The target was a DUF3077 domain-containing protein from Pseudomonas, or possibly one domain of it. Its site was a long, mostly helical surface of hydrophobic side chains interspersed with polar and charged ones. The starting binder was an 82-residue minibinder with two helices joined by a loop. All structures and changes in binding described here were predicted, not measured.

Target sequence: MDRYEPVNKSGITNAPTEELIKSMSQVAATLRSSFTLLLSAAVRLAEAGQDEEASGLVKLAKVIEDAEDTMRIHTKDASEGKIVKLNLH

Starting binder: MEEELIKARKKSTILKNFIEEVLNALELLAKAIERVEELDPDIASRLTINYFRLLEALGPTISITIILEEEAEEEEEEEEEE

This is the structural model for those sequences.
């Protein structure tokens, strides 16, 4: 039972929540970096006259930006313990 | 007691939605890397680093989700037997 301590005590109360918050924050930061990189590539495509490809990358970047926003909301909810009622009130 | 089960299921659902969003983002990044690689290999390399960063963050989240699902399923099975 190599996992008995985290599962028995800290895993149920606080440890999983802290690790989740770290993972969600890392994902949000990585999505923001990817968003910036995709916009840079889209600008270069548009400058080269490849407007449809540039528009495709902007669309991908927008999906990533929306995912970052959602992730930051979840991170805040996890840190405040308000997961259940955030968007329904 | 019912409130605790509902909270556990909502946490598991949120984590599953997070995992699905990250998996979708990984797929989109892979496609973007392929498109950008010939245009700007430096940007493609940076996107590749980000791809693996997402993958690394995903592992611990999957483990937590599995644990929460197993706990919820065990509680339901015990009620049905009794």
């Amino acid at each position: 039972m190599d996992r008995y301590e985290p599962v028995n005590k800290s895993g149920i109360t606080n440890a999983p929540t802290e690790e989740l918050i770290k993972s969600m924050s890392q994902v949000a930061a990585t999505l923001r970096s990817s968003f910036t990189l995709l916009l840079s590539a889209a600008v270069r495509l548009a400058e080269a006259g490849q407007d449809e490809e540039a528009s495709g990358l902007v669309k991908l970047a927008k999906v990533i930006e929306d995912a970052e926003d959602t992730m930051r909301i979840h991170t805040k909810d996890a840190s405040e313990g308000k997961i259940v009622k955030l968007n329904l009130h | 007691m019912e409130e605790e089960l509902i909270k556990a299921r909502k946490k598991s659902t949120i984590l599953k939605n997070f995992i699905e969003e990250v998996l979708n983002a990984l797929e989109l990044l892979a496609k973007a890397i392929e498109r950008v690689e010939e245009l700007d290999p430096d940007i493609a390399s940076r996107l590749t680093i980000n791809y693996f960063r997402l993958l690394e963050a995903l592992g611990p989240t999957i483990s937590i989700t599995i644990i929460l699902e197993e706990e919820a399923e065990e509680e339901e099975e015990e009620e049905e037997e009794e």

Each variant was made from the incumbent, the best design up to that point, and compared with it. Mutations always refer to the binder, and target residues are identified as such.

## Variant 1: L39F/R46Q

Binder L39, at the end of helix 1, packed against target L45, while R46 in helix 2 lay against target L37. The variant ranked higher and became the incumbent. F39 reached target R44 as well as L45, and Q46 kept the L37 contact. The broad aromatic ring probably covered this patch better, although the two mutations were not tested separately.

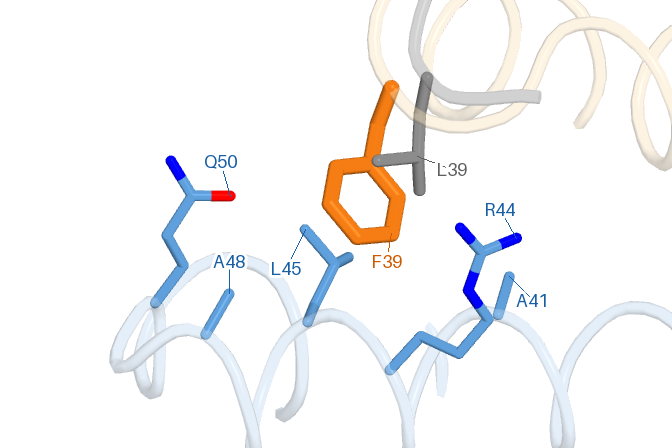
L39F beside target R44, L45 and A48, with the old side chain in gray, the new one in orange and target residues in blue. Each close-up shows one of several predicted models, with close polar atoms joined by dashes; only those that persist from model to model count as bonds in the text.

## Variant 2: R35K/F39Q

In helix 1, binder R35 rested on target G56 and L57, and F39 on target R44 and L45. Replacing both was predicted to impair binding. K35 retained only L57, while Q39 kept L45, lost R44 and formed a hydrogen bond to target Q50. That bond apparently did not make up for the lost packing.

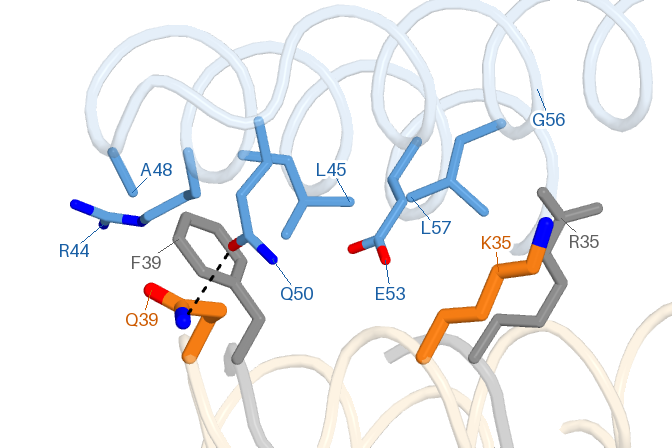
F39Q and R35K near target R44, L45, Q50, G56 and L57.

## Variant 3: V36M/L47H

Binder V36 in helix 1 contacted target A41 and L57, and L47 in helix 2 contacted target S34 and L37. This variant ranked far lower, and no reliable binding arrangement was obtained. A longer methionine or a polar histidine may have fitted poorly in this closely packed region, but neither could be singled out.

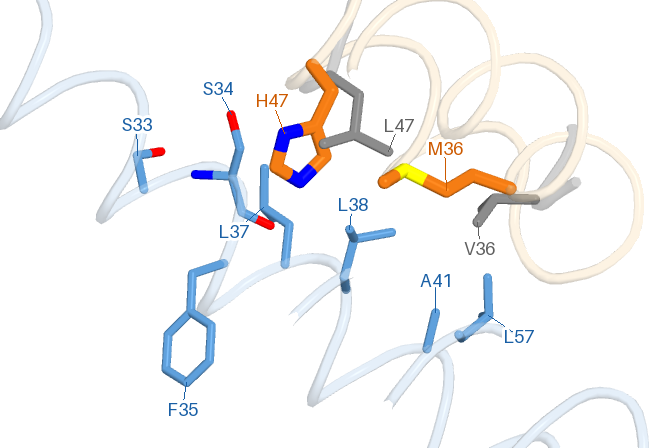
L47H and V36M laid onto the earlier design's pose, near target S34, L37, L38, A41 and L57.

## Variant 4: E4K/K31R/R53N/L54Q

Of these binder residues, only L54 in helix 2 was well packed, against target V27 and T30. K31 grazed target L60, R53 grazed target T30, and E4 had no stable partner. The variant ranked lower. The binder shifted, and Q54 formed hydrogen bonds to target S34 and the T30 backbone but lost V27. The other new side chains made marginal contact at most, so losing the hydrophobic leucine was a plausible cause.

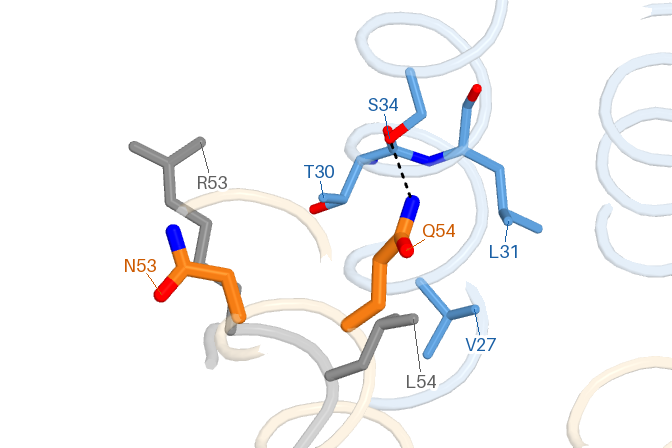
L54Q and R53N beside target V27, T30, L31 and S34.

## Variant 5: L29V/I64S

Binder L29 in helix 1 lightly touched target S34 and I64, while the binder's own I64, in helix 2, packed on target P16. The pair was predicted to improve binding and was carried forward. V29 only brushed S34, and S64 had no stable contact. The binder repositioned, bringing its A25 against target L31 but giving up some packing elsewhere. Smaller side chains may have eased the fit, though the contacts did not clearly explain the gain.

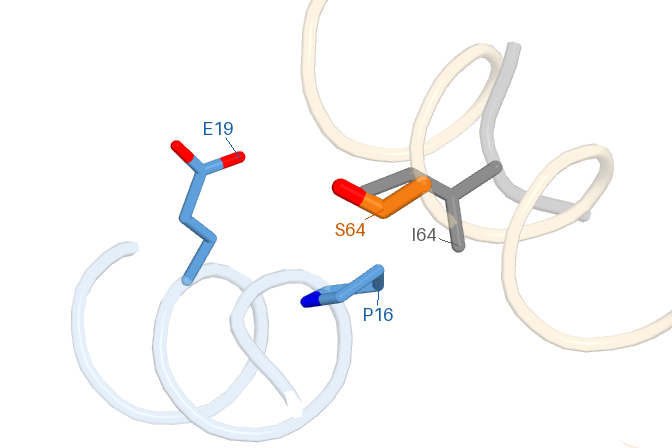
I64S near target P16 and E19.

## Variant 6: A32L/E71Q

The small binder A32 in helix 1 sat against target L38, whereas E71 had no steady contact. The variant ranked below the incumbent. L32 reached target L60 and I64 as well as L38, and Q71 grazed target N14 and P16. However, the binder moved, and its F18 lost target S23, V27 and M71. The larger leucine may have gained local packing at the expense of the fit further along the helix.

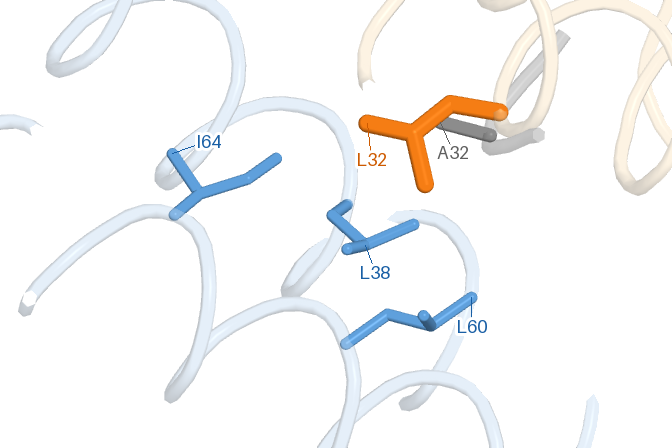
A32L among target L38, L60 and I64.

## Variant 7: E76A/E82D

Both glutamates lay in the binder's acidic C-terminal stretch, with no persistent target contact. Predicted binding was essentially unchanged, and the incumbent was kept. Neither replacement engaged the target, consistent with these positions lying outside the interface.

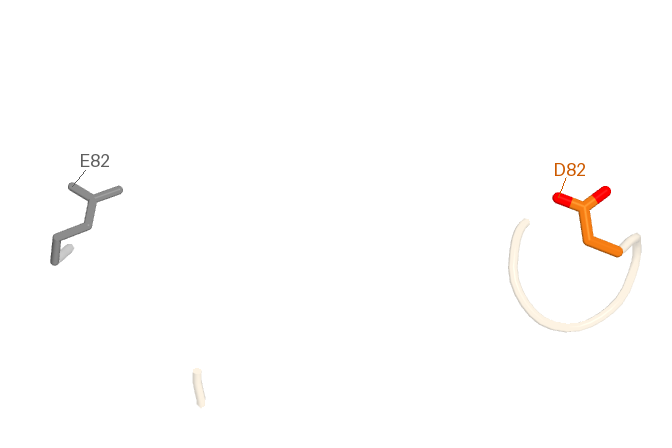
E82D, with the old binder laid onto the new pose and no target residue close enough to be drawn.

## Variant 8: E21A/D40F

Binder E21 in helix 1 packed against target T70 and M71, and loop residue D40 formed a salt bridge with target R44. The variant ranked about level with the incumbent. A21 only brushed M71, while F40 covered target A41, R44 and L45. As the pose shifted, binder F39 lost R44 and V36 lost A41, suggesting that the new ring largely replaced existing interactions.

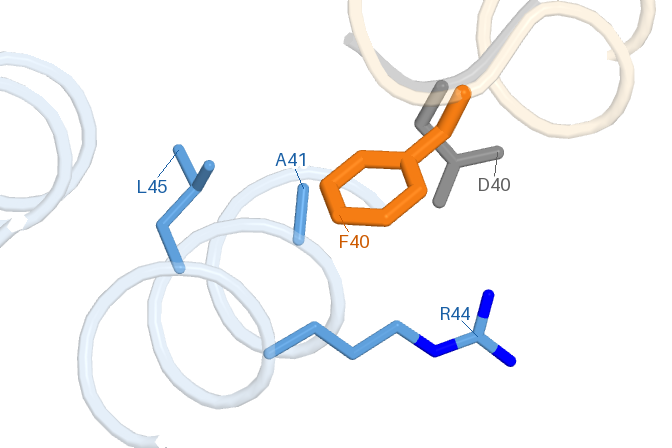
D40F beside target A41, R44 and L45.

## Variant 9: E21N/E71D

These mutations replaced binder E21, which lay on target T70 and M71, and E71, which had no steady partner. The ranking hardly moved. In a shifted pose, N21 kept M71 and formed a hydrogen bond to target H74, while D71 stayed unengaged. Position 21 appeared not to need a negative charge.

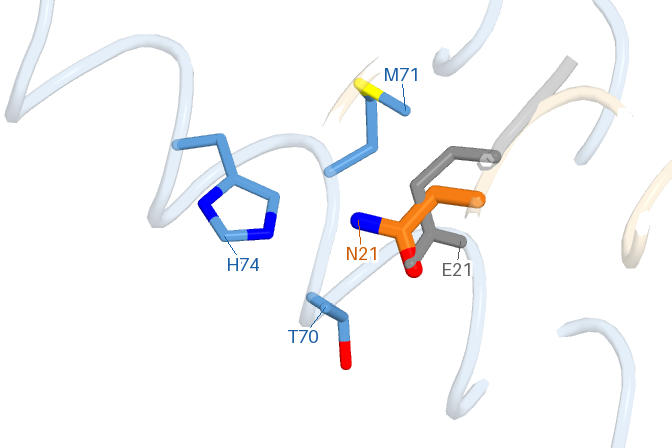
E21N near target T70, M71 and H74.

## Variant 10: E3Y/L54Q/E74T/E78S

Binder L54 packed against target V27 and T30, and the three glutamates had no stable contacts. The combination was predicted to impair binding. The pose shifted and Y3 reached target L88, but Q54 again lost V27, while T74 and S78 remained free. L54Q had now ranked lower with two different sets of accompanying mutations, strengthening the inference that this position needed a hydrophobic side chain.

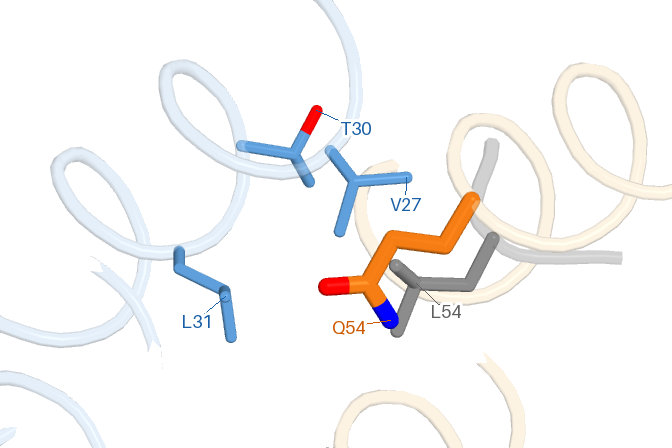
L54Q beside target V27, T30 and L31.

## Variant 11: K7A/K11H/N17L/E77Q

Binder N17 in helix 1 rested on target H74, whereas K7, K11 and E77 made no lasting contact. The variant ranked about the same and was not retained. With the binder repositioned, H11 packed on target P16, T17 and L20 and formed a hydrogen bond to T17. L17 kept H74, and A7 and Q77 stayed free. The contacts did not explain why the extended interface brought no advantage.

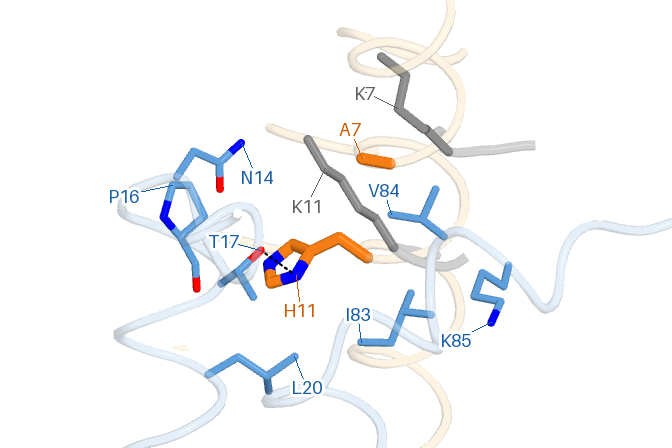
K11H and K7A near target P16, T17, L20 and I83.

## Variant 12: I14F/F18I/P60K/T61I

In helix 1, binder I14 contacted target A78, and F18 spanned target L20, S23, M24, V27 and M71. In helix 2, P60 had no steady partner, and T61 grazed target L20 and S23. This variant ranked higher and became the incumbent.

The binder shifted so that F14 lay on target H74 and A78, and I18 on target M24, M71 and H74. I61 packed against L20 and S23, which F18 had previously covered, and K60 formed a salt bridge with target E19. Redistributed packing, charge pairing and removal of a helix-disrupting proline could all have contributed, but their effects were not isolated.

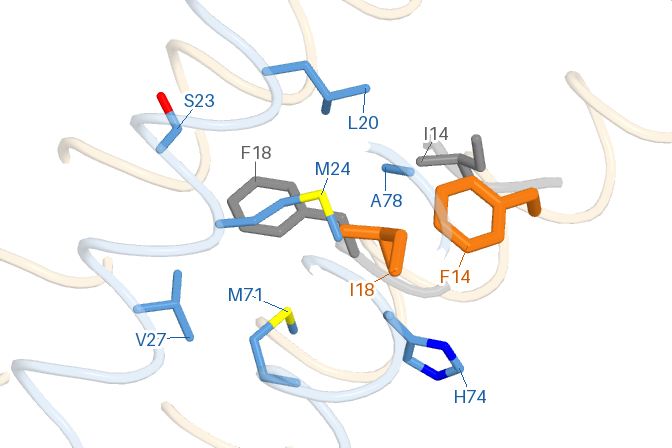
F18I and I14F near target L20, M24, V27, M71, H74 and A78.

## Variant 13: E21D/K31I

Binder E21 now formed a hydrogen bond to target H74, and K31 lightly touched target L60. The mutations left predicted binding about where it was, and the incumbent stayed. D21 preserved the hydrogen bond and I31 remained only marginally engaged, which probably explained the tolerance.

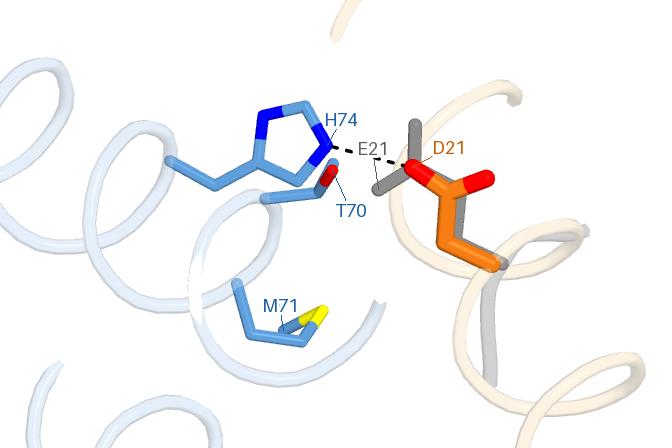
E21D beside target T70, M71 and H74.

## Variant 14: L15I/F39L/N50Y/K60N

Binder L15 grazed target L20, and F39 covered target R44 and L45. In helix 2, N50 packed on target T30 and formed hydrogen bonds to target S33 and S34, while K60 paired with target E19. The variant ranked lower. I15 had no steady contact, L39 lost R44, and N60 lost the salt bridge. Y50 packed on target T30, S33, S34 and L37 but lacked the hydrogen bonds. Any of these losses could have been responsible.

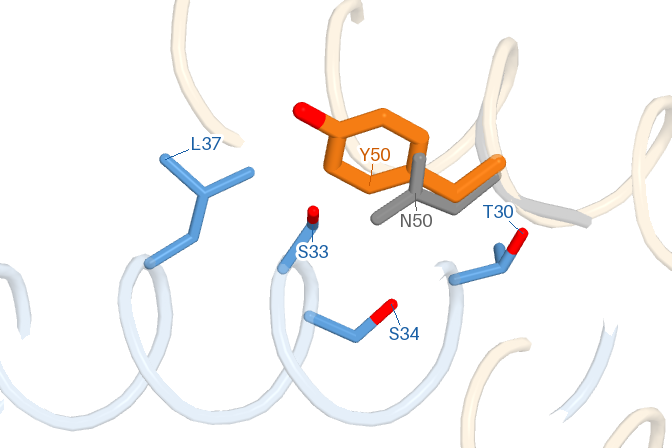
N50Y beside target T30, S33, S34 and L37.

## Variant 15: F14Q/R35S

Binder F14 lay against target H74 and A78, and R35 against target G56 and L57. No clear change in binding was predicted, and the variant was not adopted. Q14 moved to target I83, while S35 only brushed target L57 and L60. Neither large side chain seemed essential, though opposing effects could have cancelled.

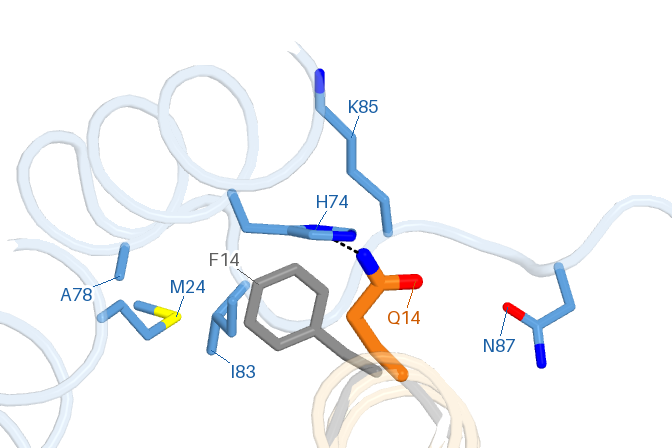
F14Q near target H74, A78 and I83.

## Variant 16: K7R/F14Y/I18K/L68S

Binder K7 had no stable partner, F14 contacted target H74 and A78, I18 contacted target M24, M71 and H74, and L68 in helix 2 packed on target P16. These mutations were predicted to impair binding. R7 remained free, Y14 moved to target I83, and S68 lost P16. K18 formed a hydrogen bond to H74 and kept M24 but lost M71. Since a similar move at position 14 had been tolerated, the charge at 18 or the lost packing at 68 seemed the likelier cause.

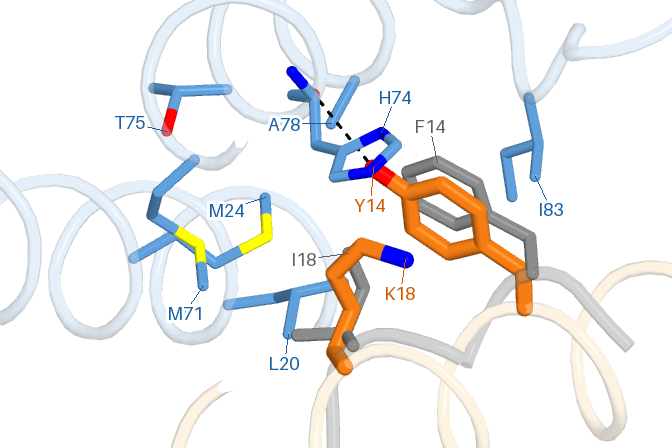
F14Y and I18K near target M24, M71, H74, A78 and I83.

## The resulting design and the target's preferences

Variant 12 was the best design overall. It carried I14F/F18I/L29V/L39F/R46Q/P60K/T61I/I64S, ranked far higher than the starting binder and had a confidently predicted interface.

Final binder: MEEELIKARKKSTFLKNIIEEVLNALELVAKAIERVEEFDPDIASQLTINYFRLLEALGKIISSTIILEEEAEEEEEEEEEE

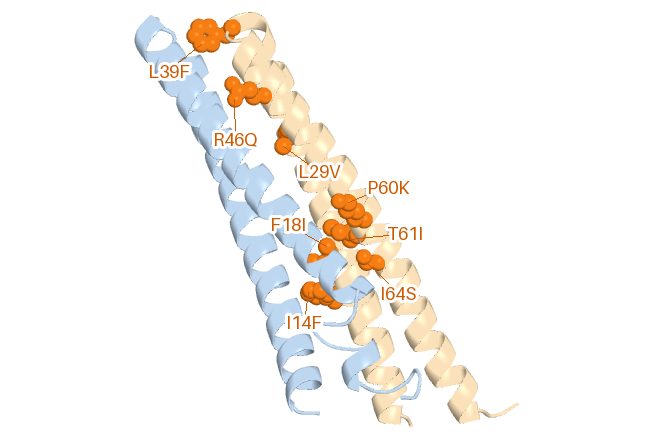
The whole final complex, with the target in pale blue, the binder in pale orange and side chains that differ from the start as orange spheres.

The predictions favored hydrophobic packing along both binder helices. In the middle of the site, this meant small A32 against target L38, V36 against target A41 and L57, L47 against target S34 and L37, and L54 against target V27 and T30. At one end, an aromatic residue at binder position 39 suited target R44 and L45. At the other, binder I18 covered target M24 and M71, I61 covered target L20, and L68 rested on target P16.

The favored polar side chains had matching partners, with binder N50 bonding to target S33 and S34 and K60 pairing with target E19. Binder S64 also bonded to the backbone of target P16 in the final model. Positions 14, 21, 31, 35 and 40 and the acidic tail tolerated at least some substitutions.

The predictions argued against extra bulk at binder positions 32 and 36, polar or charged replacements at 18, 39, 47, 54 and 68, and removal of the polar pairings at 50 and 60. Because mutations were always tested in groups, these assignments remained inferences. Overall, the models favored preserving the hydrophobic fit, and a new hydrogen bond or a larger side chain was not enough by itself to raise a design's rank.